# Fitting a nanobody to an HxlR-type protein

The target is an HTH hxlR-type domain-containing protein from Streptomyces. The site is a helical surface where a tryptophan and a histidine lie among acidic and basic side chains.

Target sequence: MTSKRAKDLNVCGVTAAIAVIDGKWKTSLLWLLESGPHRPAELRRRLPGLSEKVLTQALREMEADGLVHREVHDVLPLKTVYSLTSFGRELSEALAPLSDWGHRRLDRLAAS

Starting nanobody: EVQLVESGGGLVQAGGSLRLSCVASGIDYMSYRMAWYRQPPGNERDWVATIERKMEIYADSVKGRFTVSRDNAKNTLYLQMNSLEPEDTATYYCWDFSNRIWGQGTLVTVSS

Residues are numbered sequentially along each chain, not by an antibody scheme. However plausible they seem, all structures and binding effects here are computed, not measured. Each round makes substitutions in the template, the best binder so far, and is compared with it.

## CDR3 and the target's D100

Round 1. The binder's S98, in CDR3, hydrogen-bonds to the target's D100. What does S98R do?

Prediction: Modelled binding is improved, and R98 joins the template. The arginine forms a salt bridge with D100 and lies against the target's A96, P97 and D100, so both its charge and its reach probably help.

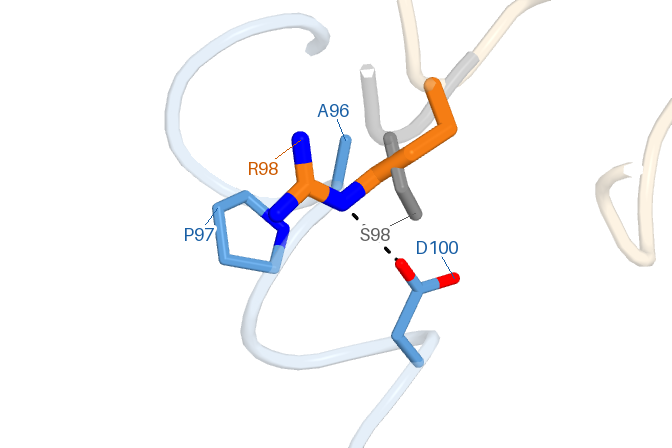
S98R beside the target's A96, P97 and D100, with the old side chain gray, the new one orange and target residues blue. In every panel, a dashed line is a polar contact in that particular model; the text follows the consensus of the predictions, so the two can differ.

Round 2. Can methionine, through R98M, stand in for the arginine paired with the target's D100?

Prediction: The variant is less likely to bind, by the model, so R98 stays. Methionine still touches the target's P97 and D100 but forms no salt bridge, suggesting that length alone is insufficient.

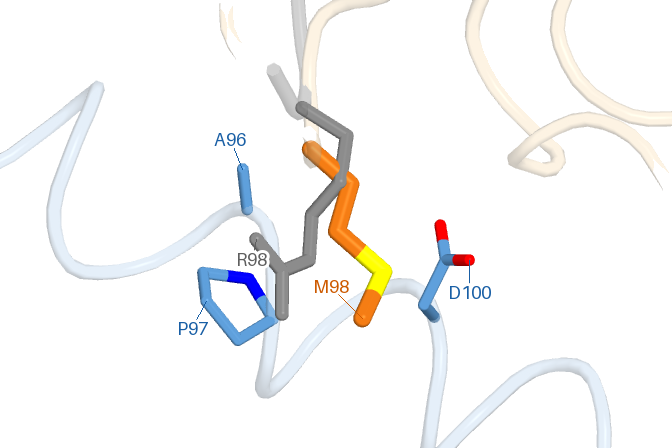
R98M beside the target's A96, P97 and D100.

## CDR2 and the target's aromatic residues

Round 3. In CDR2, I57 rests on the target's W31, and A59 grazes the target's R46. What follows from I57P with A59V?

Prediction: Binding is sharply reduced in the model, which finds no reliable arrangement for the complex. The template stands. Proline may distort the backbone, but either substitution could be responsible.

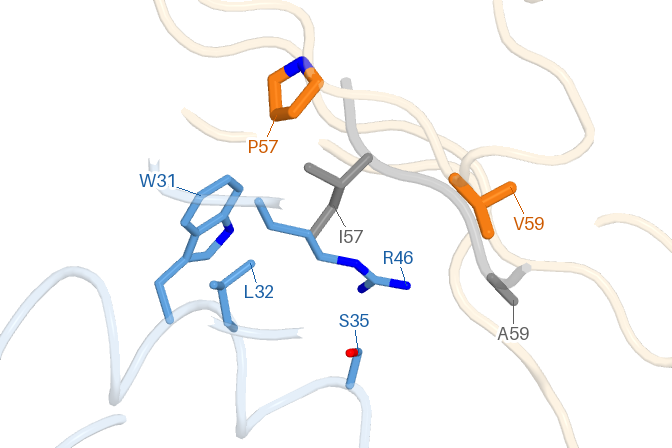
I57P and A59V with the target's W31, L32, S35 and R46.

Round 4. What if I57F alone replaces the isoleucine against the target's W31 with an aromatic ring?

Prediction: This variant is far less likely to bind and is set aside. The model cannot place it with confidence; perhaps the ring is too bulky for the space.

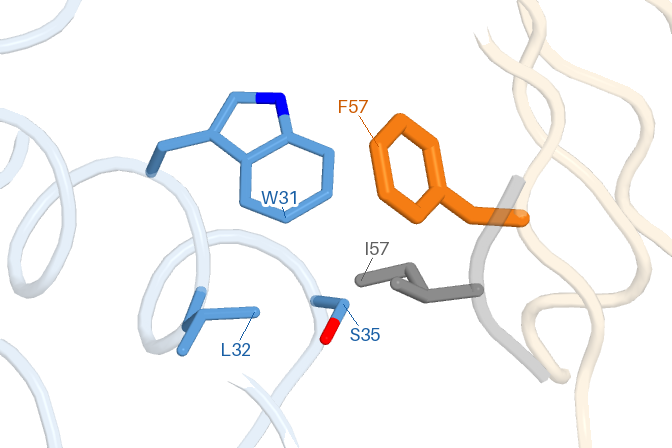
I57F with the target's W31, L32 and S35.

Round 5. The binder's E52 touches and hydrogen-bonds to the target's W31 and H103. Does shortening it with E52D matter?

Prediction: Computed binding is essentially unchanged, and the template keeps E52. Aspartate makes both hydrogen bonds, which may be why losing the packing against H103 matters little.

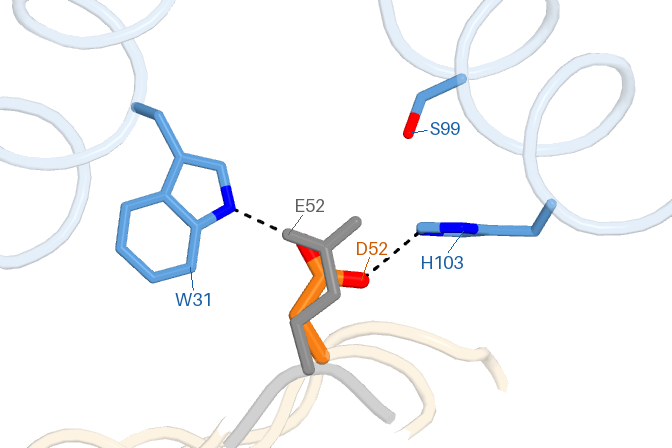
E52D with the target's W31, S99 and H103.

Round 6. How does E52L fare, offering those same two target rings a hydrophobic neighbour?

Prediction: Expected binding is reduced, so E52 remains. Leucine touches both rings but hydrogen-bonds to neither. Set beside aspartate, this suggests that polar bonds count for more here than packing.

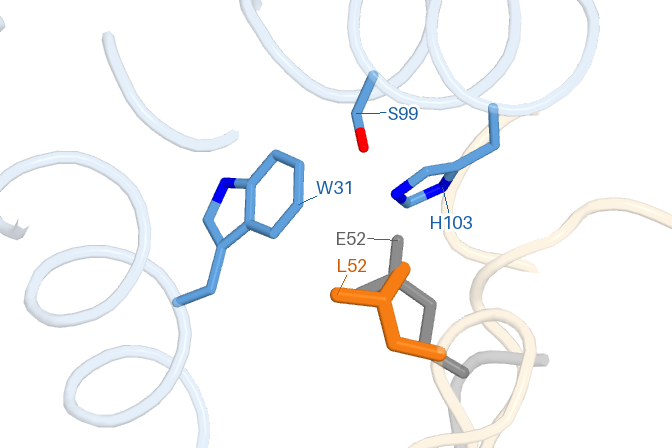
E52L with the target's W31, S99 and H103.

Round 7. R53, in CDR2, lies along the target's H103 and L106 and forms a salt bridge with D107. What is the effect of R53S?

Prediction: By the model, binding is less likely, and R53 stays. Serine only brushes H103. The binder's Y29 gains hydrogen bonds to the target's D100 and R104, apparently too little to replace a large side chain at 53.

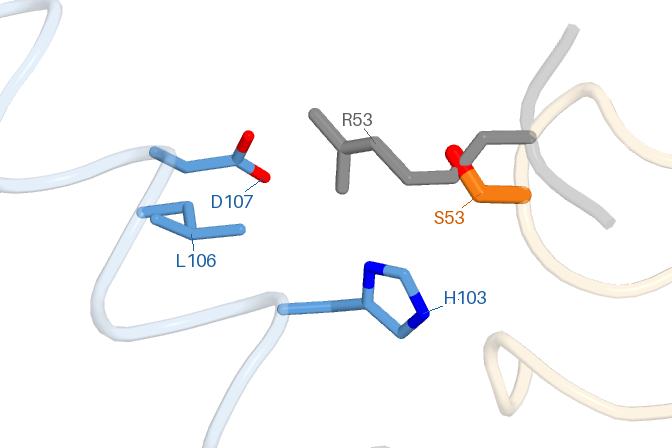
R53S with the target's H103, L106 and D107.

## CDR1 and the neighbouring loops

Round 8. In CDR1, R33 leans on the target's W31 and pairs with its E34. What happens with R33S?

Prediction: Modelled binding is greatly reduced, with no dependable structure, and the template is retained. Serine probably lacks both the reach for W31 and the charge for E34.

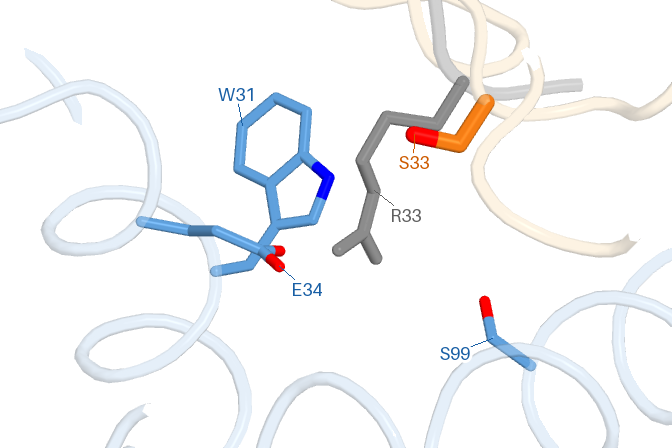
R33S with the target's W31, E34 and S99.

Round 9. And if R33K presents a different positive side chain to the target's W31 and E34?

Prediction: The design is more likely to bind, by the model, and becomes the template. Lysine preserves the packing and salt bridge and adds a hydrogen bond to the backbone of W31, a plausible source of the gain.

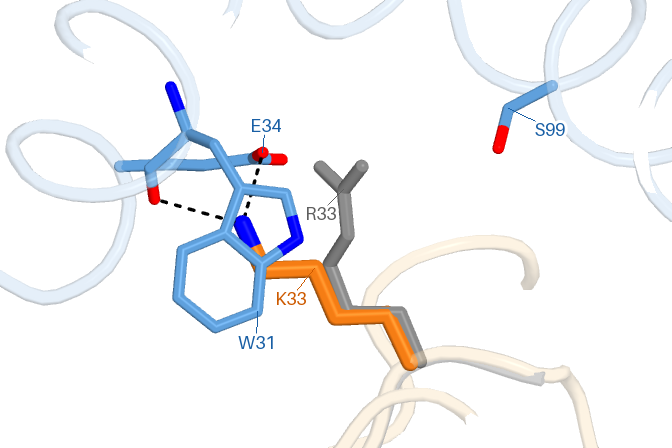
R33K with the target's W31, E34 and S99.

Round 10. Y32, in CDR1, contacts the target's D100 and H103 and hydrogen-bonds to D107, while M55, in CDR2, meets the target's W31. What do Y32R and M55I do together?

Prediction: Computed binding is improved, and both are carried forward. I55 still meets W31, but R32 only skims D100, and the binder's R53 loses some contacts. The contacts do not explain the gain, and neither substitution can be credited alone.

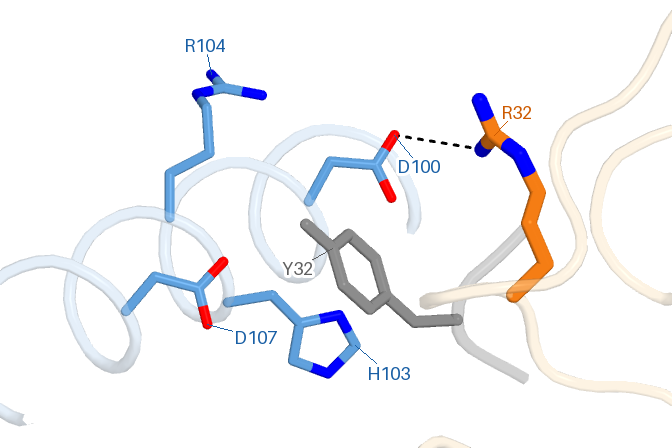
Y32R with the target's D100, H103, R104 and D107.

Round 11. The binder's K33 engages the target's W31 and E34. How does the complex respond to K33D?

Prediction: Binding becomes far less likely, and the model settles on no convincing complex. K33 stays. A short acidic side chain would presumably give up the packing and repel E34.

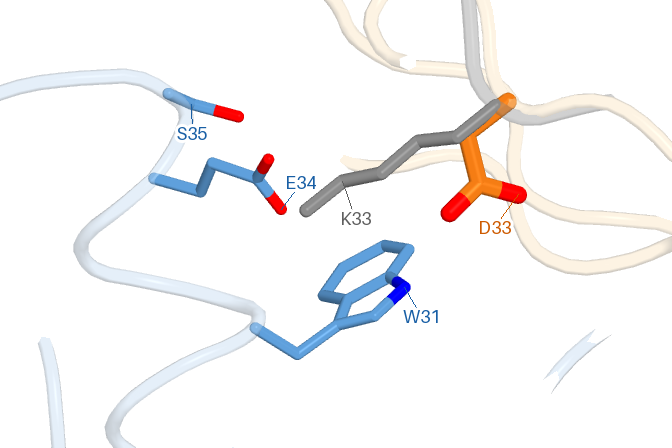
K33D overlaid on the template's pose, with the target's W31, E34 and S35.

Round 12. The binder's I57 touches the target's W31, and R100, in CDR3, lies against the target's E93 in a salt bridge. What comes of I57P with R100V?

Prediction: Expected binding is greatly reduced, with no trustworthy placement, and neither is kept. Proline at 57 is a suspect shared with round 3, but removing the charge that pairs with E93 could also matter.

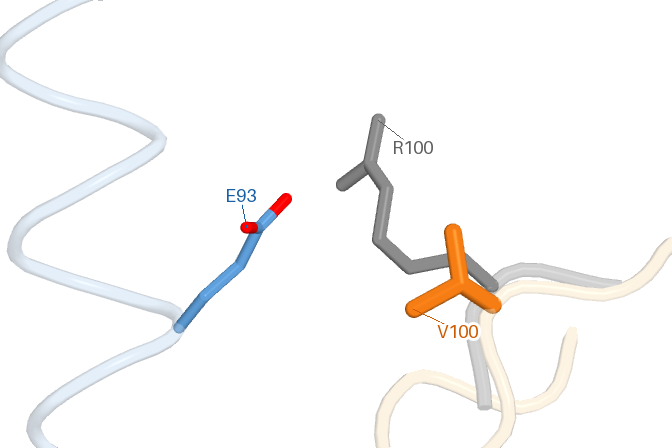
R100V overlaid on the template's pose, with the target's E93.

Round 13. The binder's R32 skims the target's D100, while its E52 hydrogen-bonds to the target's W31, S99 and H103. What about R32G with E52P?

Prediction: The model finds this pair much less likely to bind and cannot position it reliably, so the template holds. Proline cannot supply glutamate's hydrogen bonds, though either substitution might also disturb its loop.

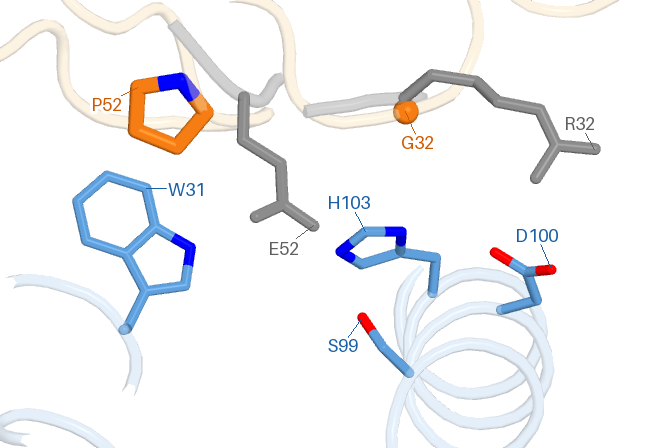
E52P and R32G overlaid on the template's pose, with the target's W31, S99, D100 and H103.

## Around the target's W31 and D107

Round 14. I55, in CDR2, sits against the target's W31. Does introducing a charge with I55R change anything?

Prediction: Modelled binding is about the same, and I55 is retained. Arginine touches W31 too, as methionine and isoleucine do, so its hydrocarbon stem may be all this contact needs.

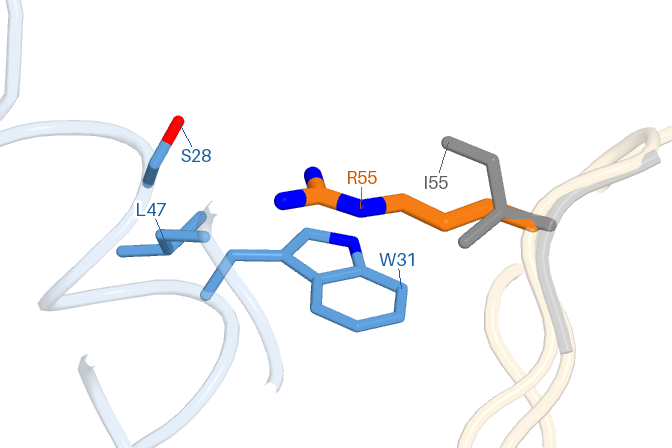
I55R with the target's S28, W31 and L47.

Round 15. The binder's R53 contacts the target's H103 and pairs with D107, and its I57 rests on the target's W31. Where do R53Y and I57V lead?

Prediction: Binding is improved in the model, and both enter the template. Y53 spreads across the target's H103, L106 and D107 and hydrogen-bonds to D107, while V57 touches both W31 and L32. The binder's Y29 also gains contacts with the target's D100 and H103. A closer overall fit may explain the result, but each substitution's share is unknown.

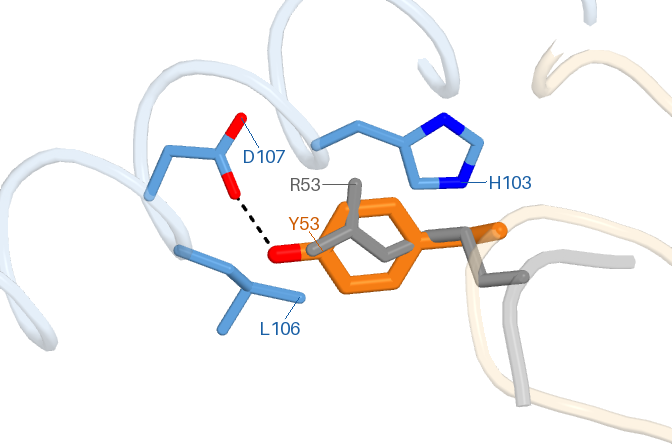
R53Y with the target's H103, L106 and D107.

Round 16. Y58, in CDR2, makes a backbone hydrogen bond to the target's R46. What does Y58D bring?

Prediction: Computed binding is practically unchanged, and Y58 stays. Aspartate makes the same bond, probably because a backbone contact depends little on the side chain.

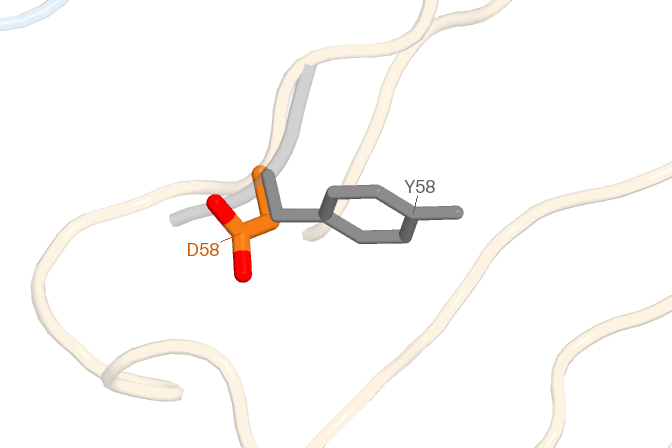
Y58D, with no target residue near enough to be drawn.

Round 17. The binder's K33 meets the target's W31 and E34, and its Y53 covers the target's H103, L106 and D107. What if K33R and Y53R put arginine at both positions?

Prediction: The variant is far less likely to bind, by the model, and is not adopted. Both arginines form salt bridges, but the hydrogen bond to the W31 backbone disappears, as does packing between the binder's Y29 and the target's D100. Round 9 suggests that losing lysine explains part of the drop; the effect at 53 is not isolated.

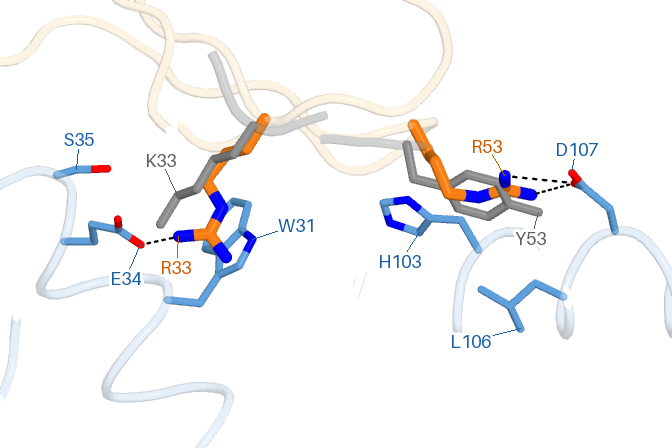
Y53R and K33R with the target's W31, E34, S35, H103, L106 and D107.

## The interface as a whole

The best design is the template from round 15, carrying Y32R, R33K, R53Y, M55I, I57V and S98R. Its predicted binding is greatly improved over the start, and its interface is modelled with confidence.

Final nanobody: EVQLVESGGGLVQAGGSLRLSCVASGIDYMSRKMAWYRQPPGNERDWVATIEYKIEVYADSVKGRFTVSRDNAKNTLYLQMNSLEPEDTATYYCWDFRNRIWGQGTLVTVSS

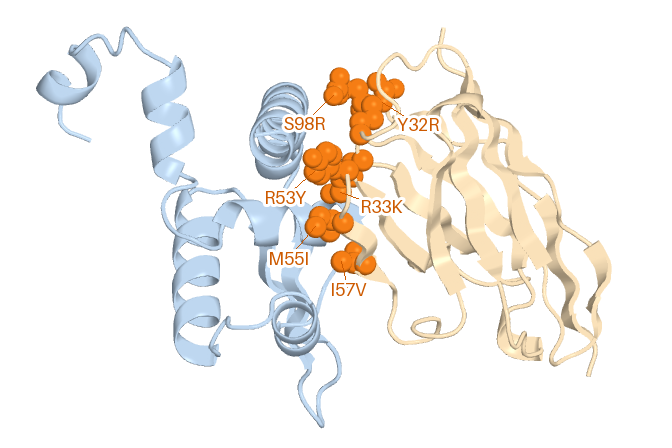
The final complex, with the target pale blue, the binder pale orange and side chains that differ from the start as orange spheres.

The predictions favor a binder that surrounds the target's W31 and H103 and meets nearby acids with positive charge. At binder position 33, lysine suits the target's W31 and E34 better than arginine does. Position 98 prefers arginine, facing the target's D100, and position 52 takes glutamate or aspartate to hydrogen-bond to both rings.

Binder position 53 calls for a large side chain that reaches the target's D107, and 57 for a compact, branched hydrophobic one; tyrosine and valine are favored as a pair. Positions 55 and 58 appear more tolerant. The modelled interface also includes salt bridges from the binder's D60 to the target's R45 and R46, and from the binder's R100 to the target's E93, though neither position is tested alone.

In the binder, the predictions argue against serine or aspartate at 33, leucine at 52, serine at 53, phenylalanine at 57 and methionine at 98. Proline at 52 or 57 also looks best avoided, although that evidence comes only from paired substitutions.